# Reading a minibinder's interface with the RecR Toprim domain

The surface this binder covered on the Toprim domain of recombination protein RecR, from Synechocystis sp., was mostly helical. A proline and a methionine formed a nonpolar patch on one side. Beside them ran a helix displaying leucines, a tyrosine and a lysine, with charged residues around the rim.

Target sequence: SVICVVSDPRDVIALEKTREFRGKYHVLGGVISPMDGIGPEQLTIQPLLHRVSQPEIKEVILAISPSVEGETTTLYLGKLLQPFTKVTRIAFGLP

Starting binder, 64 residues: SIFDELERAFERVINPLEKEGDEDSRRMARLLRKLFREARKSPKKAKNLAKFLKSFYEGIYPNQ

Predicted starting complex, target first:
Amino acid sequence: SVICVVSDPRDVIALEKTREFRGKYHVLGGVISPMDGIGPEQLTIQPLLHRVSQPEIKEVILAISPSVEGETTTLYLGKLLQPFTKVTRIAFGLP
Amino acid sequence: SIFDELERAFERVINPLEKEGDEDSRRMARLLRKLFREARKSPKKAKNLAKFLKSFYEGIYPNQ
């Protein structure tokens, strides 16, 4: 199984319309924005860790917009998840 | 001071990132250096970034 991580529920809709991905989604509910006080604890990152630690999950795809906050989120998650699973990313979710 | 706290939190994260040498670690280091420069401009930004850097350190380097 593969999990695609997005920041916003609308990104799930957009990805479903492409019909190019057939897997599970995880919605973070935002992006890390350190200057504004939005840290990892305010997003669904702990539930994501729980999901990716399951043995049937073979890959996580990070599909987060490449803004400064999106880049921060992508890089943080990449390092956090790397011990548990294969992590790849795509340039998705441009508003 | 909060700025001293920020500097200590930054060094604990930036040093290992720059040692790792892979492209994603380099990108994170560049981004964090940019954020560090901006955060030094106000106590509120410094507090917020220091909190993030502490979370980063604890999550990414937990076996210290």

All structures and binding outcomes here were computed, not measured.

The binder used mainly its second and third helices to cover the target's Pro34 and Met35 and the target helix spanning Val68 to Leu80. Each mutant was made from, and compared with, the best design so far, called the incumbent.

## Around the target's Tyr76 and Lys79

Taken as a pair, E23D+I60T appeared to disfavor binding in the prediction, so the starting design stayed. Binder Ile60, in helix 3, had rested against the target's Tyr76, Lys79 and Leu80, whereas the smaller, more polar Thr60 reached only Lys79. Binder position 23 made no lasting contact with either side chain. Lost nonpolar packing at position 60 was the likelier cause, though the changes were not separated.

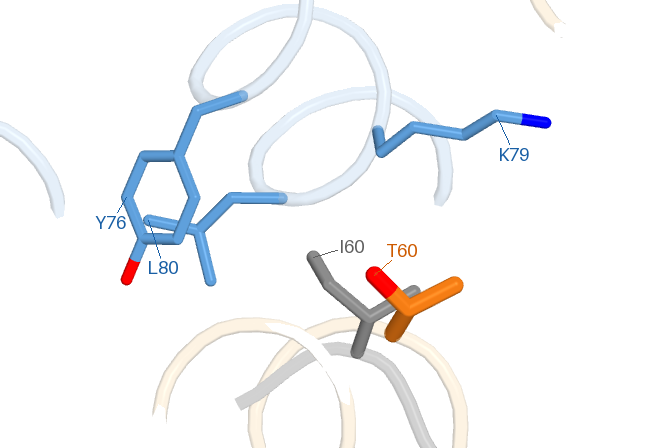
I60T beside target Tyr76, Lys79 and Leu80, with the old side chain gray, the new one orange and target residues blue. Dashes in these pictures mark polar contacts in a single prediction; a bond that most other predictions lack is treated as absent in the text.

After E38Q+I60F, the predicted affinity for the target was higher, and this mutant became the incumbent. Binder Gln38, in helix 2, lay against target Met35 as the glutamate had. Binder Phe60 kept the isoleucine's partners, target Tyr76, Lys79 and Leu80. A broad ring may have covered that patch more fully, but removing the charge beside the methionine could also have helped.

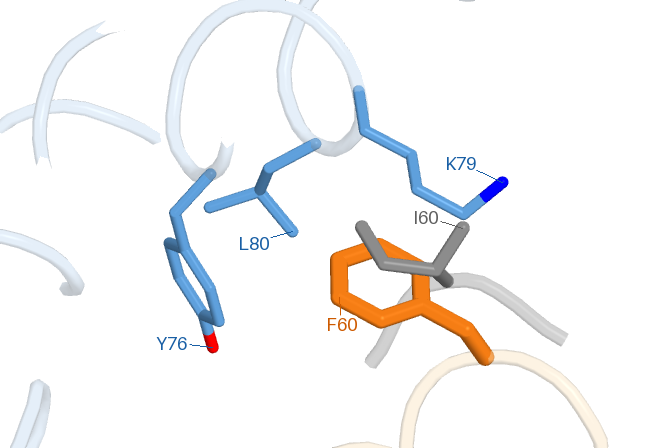
I60F with target Tyr76, Lys79 and Leu80.

The computed verdict on P16L was improved binding, and the change was carried forward. Neither proline nor leucine at this helix 1 position held a contact with the target, although binder Tyr61 gained a hydrogen bond to target Lys79. Proline lacks the backbone hydrogen that helices use for bonding, so leucine may have acted indirectly by steadying the binder's fold.

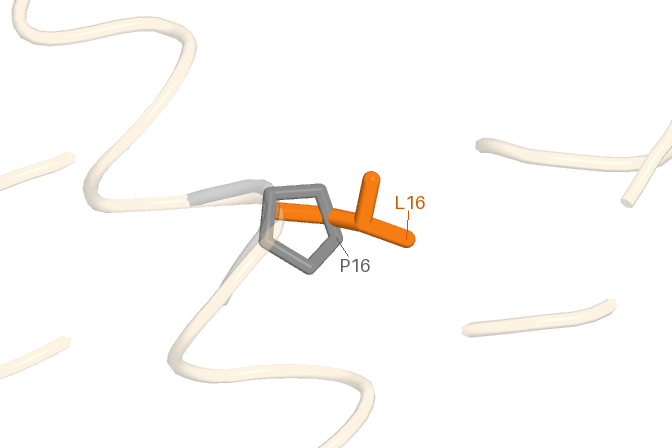
P16L, with no target residue near enough to be drawn.

## Helix 2, between the target's Met35 and Thr72

Taken on its own, L35Y appeared to favor binding slightly in the model, and it joined the incumbent. Binder Leu35 had touched only target Met35. Tyr35 kept that contact, extended to the target's Pro34 and Val68, and hydrogen-bonded to its Thr72. Tyrosine plausibly suited this spot because its ring could span nonpolar side chains while its hydroxyl met a polar one.

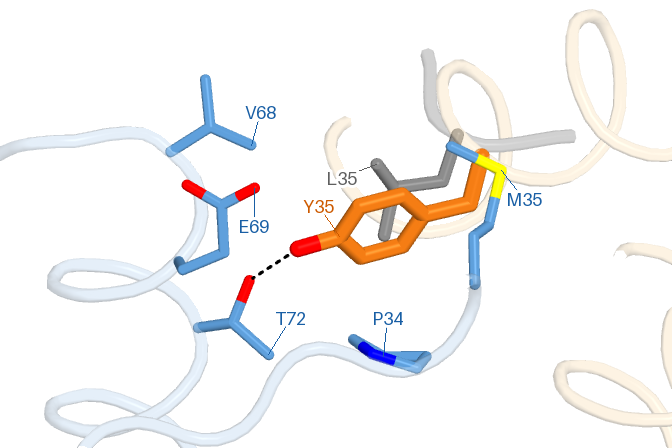
L35Y among target Pro34, Met35, Val68, Glu69 and Thr72.

After L31D+Y35A, the predicted affinity was far lower, and the incumbent stood. Binder Leu31 had lain against target Glu71 and Thr72, one helical turn from binder Tyr35. The mutant could not be placed on the target with confidence, so its contacts were unknown. Alanine removed the bridging ring, and aspartate probably brought a negative charge near target Glu71; either or both could have undone the interface.

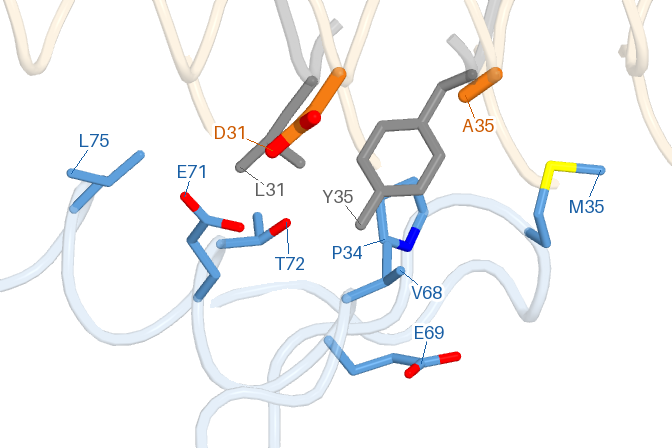
L31D+Y35A with target Pro34, Met35, Val68, Glu71, Thr72 and Leu75.

## The end of helix 3 and positions outside the interface

The computed verdict on K34R+F60W was worsened binding, and neither change was kept. Binder position 34 only grazed target Val68, whether lysine or arginine. Binder Trp60 still met target Tyr76 and Lys79 but exchanged Leu80 for Leu75. Nearby, binder Gly59 gained backbone hydrogen bonds to the target, while binder Phe56 lost its packing and Tyr61 its hydrogen bond. The larger ring may have displaced its neighbors, although its effect was not isolated.

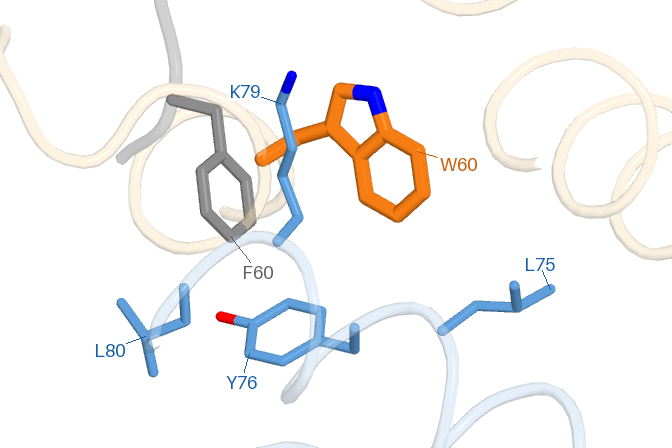
F60W with target Leu75, Tyr76, Lys79 and Leu80.

Taken together, E7K+R40L appeared binding-neutral in the prediction, and the incumbent remained. Binder positions 7 and 40, in helices 1 and 2, had no persistent target partner before or after. That probably explained why reversing one charge and removing another mattered so little.

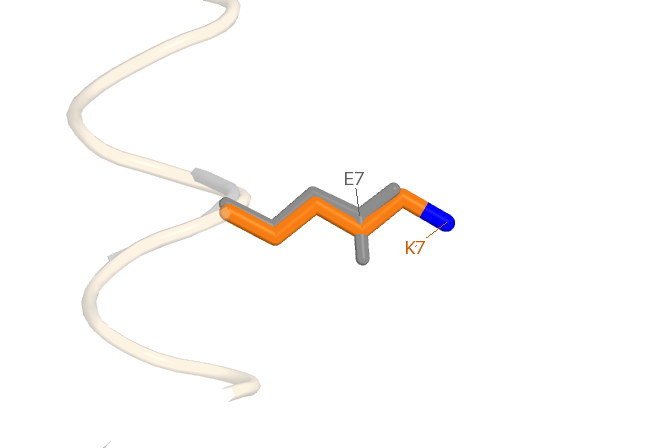
E7K, with no target residue within drawing range.

After F60N, the expected affinity was lower, so Phe60 stayed. Where the binder's ring had covered target Tyr76, Lys79 and Leu80, asparagine merely brushed Lys79 and Leu80. Contacts gained elsewhere, including a salt bridge from binder Lys51 to target Glu41, did not compensate. A short polar amide seemed a poor match for a surface formed by a ring, a leucine and the hydrocarbon stem of a lysine.

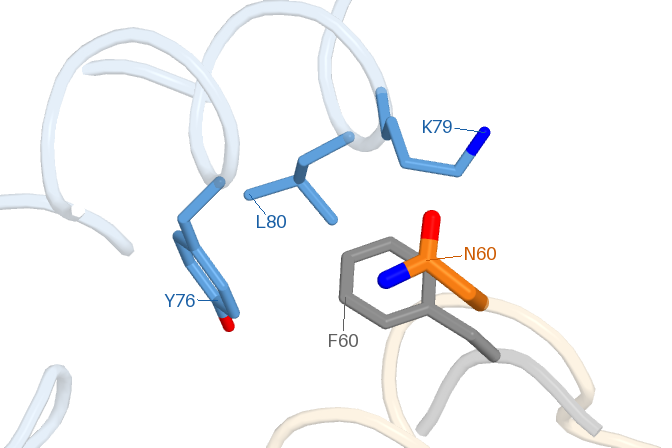
F60N beside target Tyr76, Lys79 and Leu80.

Predicted binding held steady with F56W, which was not adopted. Binder Trp56, a turn before position 60, lay against target Tyr76 and Lys79 just as phenylalanine had. Surrounding contacts shifted both ways: binder Lys51 paired with target Glu41, while binder Tyr61 let go of target Lys79. This position apparently had room for extra bulk but drew no net benefit from it.

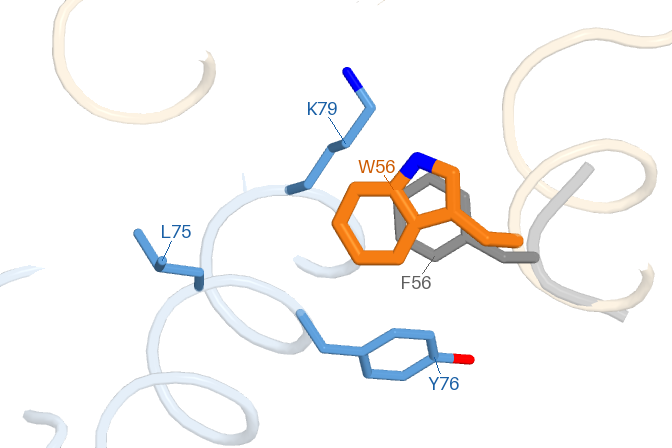
F56W with target Leu75, Tyr76 and Lys79.

By itself, F60L appeared to disfavor binding in the model and was set aside. Binder Leu60 touched the same target residues as Phe60, namely Tyr76, Lys79 and Leu80, although binder Phe56 and Tyr61 both lost hold of Lys79. Being nonpolar was evidently not enough. Read alongside the other variants at position 60, this suggested a preference for a flat ring of phenylalanine's size.

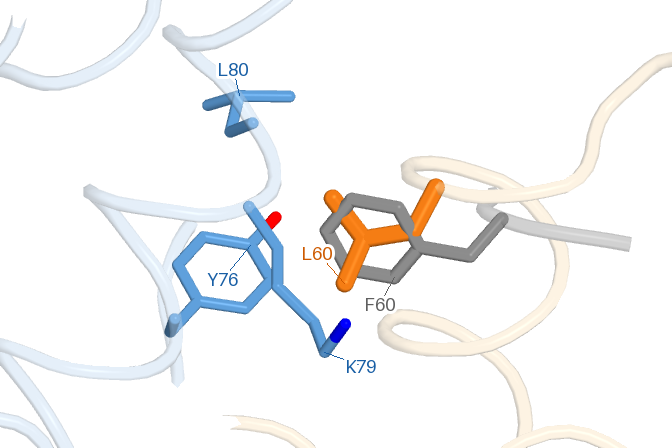
F60L beside target Tyr76, Lys79 and Leu80.

After E20A+F56V, the predicted affinity was about the same, and the incumbent was retained. Binder Ala20, in helix 1, gave up the glutamate's salt bridge to target Lys79. Binder Val56 kept target Tyr76 but no longer reached Lys79, while binder Phe52 gained contact with target Thr72 and Tyr76. That repacking may have offset the losses, and salt bridges exposed to water often contribute little.

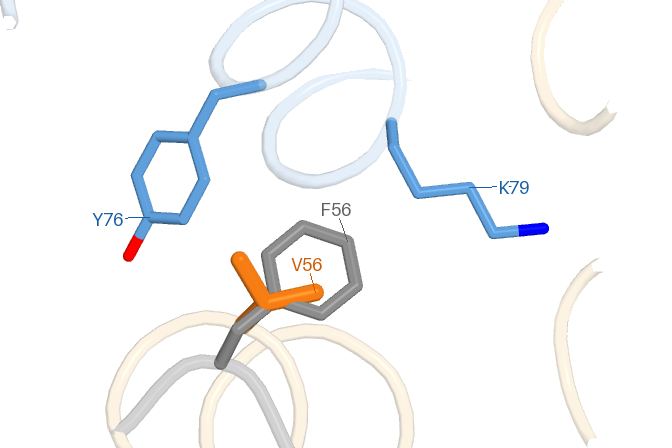
F56V with target Tyr76 and Lys79.

The computed verdict on Y61F was weaker binding, so the tyrosine was kept. In the loop after binder helix 3, Tyr61 had hydrogen-bonded to target Lys79; Phe61, lacking the hydroxyl, found no stable partner. Binder Glu20 and Phe56 also lost their contacts with that lysine. The hydroxyl may have anchored the ring, but the same bond had vanished in neutral mutants, so contacts did not fully explain this result.

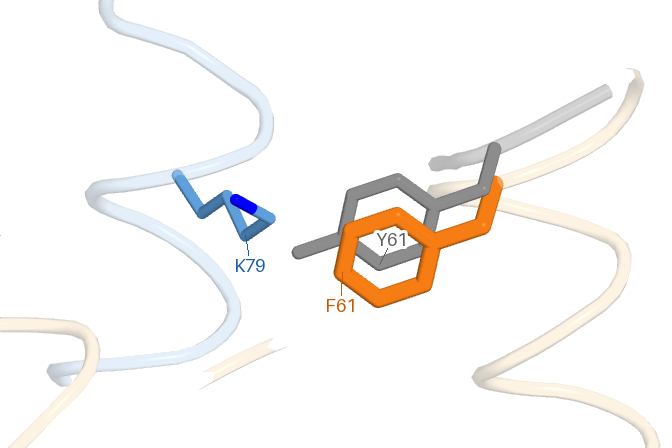
Y61F beside target Lys79.

## Helix 3 beside the target's Met35

Taken alone, K45S appeared neutral for modelled binding and was not carried forward. Binder Ser45 touched target Met35 as the much longer lysine had, and no other contact changed. Neither length nor positive charge seemed necessary here.

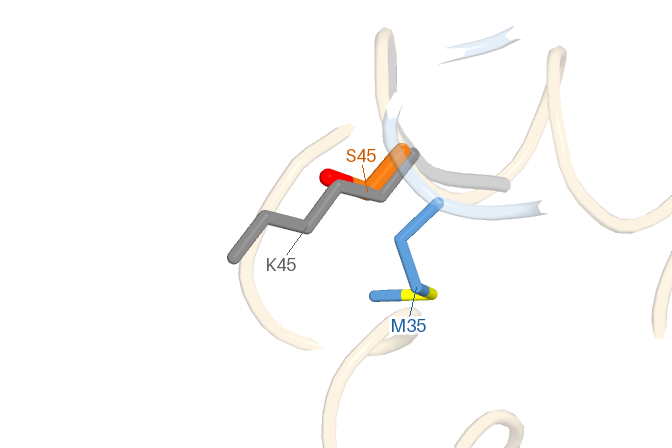
K45S next to target Met35.

After N48H, the expected affinity was essentially unchanged, and Asn48 stayed. The binder's asparagine had hydrogen-bonded to the backbone of target Met35 and lain against Met35 and Gly37. Histidine kept that bond, also bonded to the target's Gly37 backbone, and rested on its Asp36 and Gly37. A new hydrogen bond usually replaces one to water, which may be why it brought no clear gain.

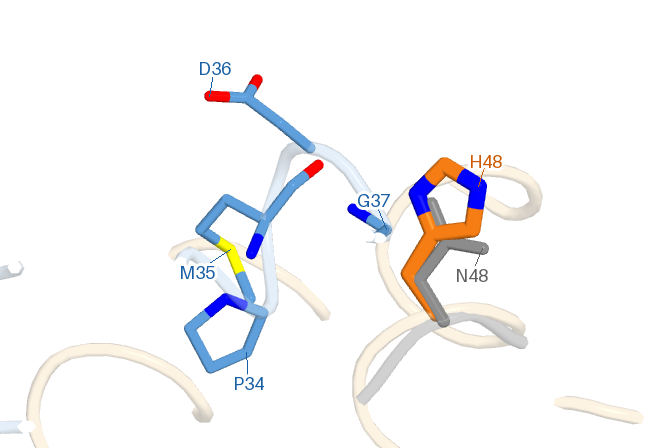
N48H with target Pro34, Met35, Asp36 and Gly37.

## Helix 2 over the target's Glu71 and Leu75

The computed verdict on R27Y+L31F was far worse binding, and the incumbent held. Binder Tyr27 kept the arginine's contact with target Leu75 and removed a positive charge near target Arg89, which might have been expected to help. Binder Phe31 still touched target Glu71 but left Thr72 for Val68 and Leu75, and binder Tyr61 lost its hydrogen bond. The rigid rings may have kept helix 2 from seating well, but the contacts neither explained so large a drop nor singled out either change.

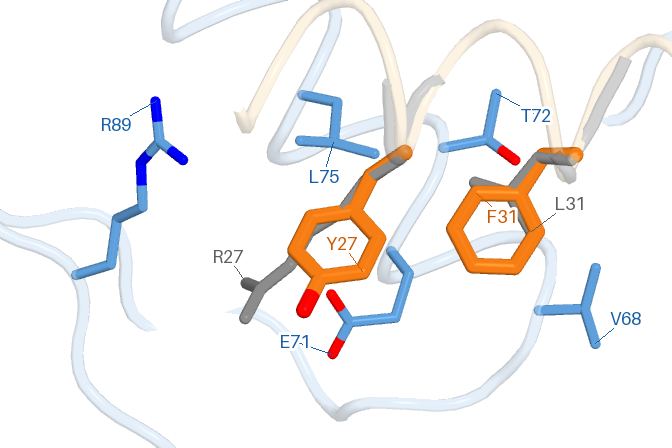
R27Y+L31F with target Val68, Glu71, Thr72, Leu75 and Arg89.

## The whole interface

The best design overall carried P16L+L35Y+E38Q+I60F. It was predicted to bind far better than the starting design, with a confidently modelled interface.

Final sequence: SIFDELERAFERVINLLEKEGDEDSRRMARLLRKYFRQARKSPKKAKNLAKFLKSFYEGFYPNQ

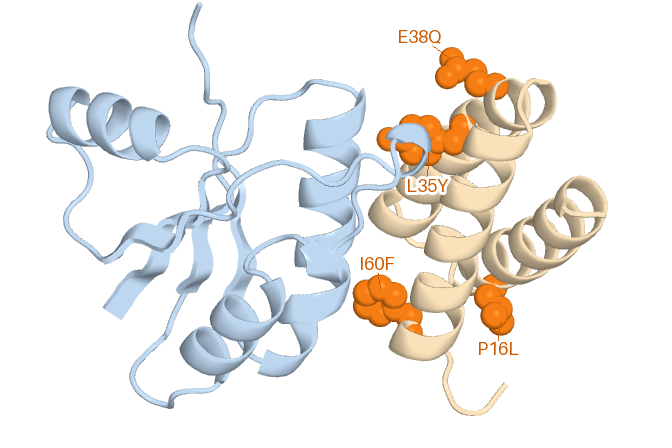
The final complex, with the target pale blue, the binder pale orange and side chains that differ from the start as orange spheres.

The predictions favored a binder that covered both nonpolar patches with closely fitted side chains. At binder position 60, facing target Tyr76, Lys79 and Leu80, that meant phenylalanine. At binder position 35, tyrosine had a slight edge over leucine, linking the target's Pro34 and Met35 to its Val68 and Thr72. The predictions also favored tyrosine over phenylalanine at binder position 61 and, away from the interface, leucine over proline at 16. Binder positions 45, 48 and 56 tolerated the alternatives tried, all of them hydrophobic in the case of 56.

The predictions argued against small polar residues or leucine at binder position 60, and probably against tryptophan. Above all, they favored preserving the face of binder helix 2 formed by Arg27, Leu31 and Tyr35. Both of the largest predicted losses replaced Leu31, with an acid or a bulky ring, though each came with a second change on that face.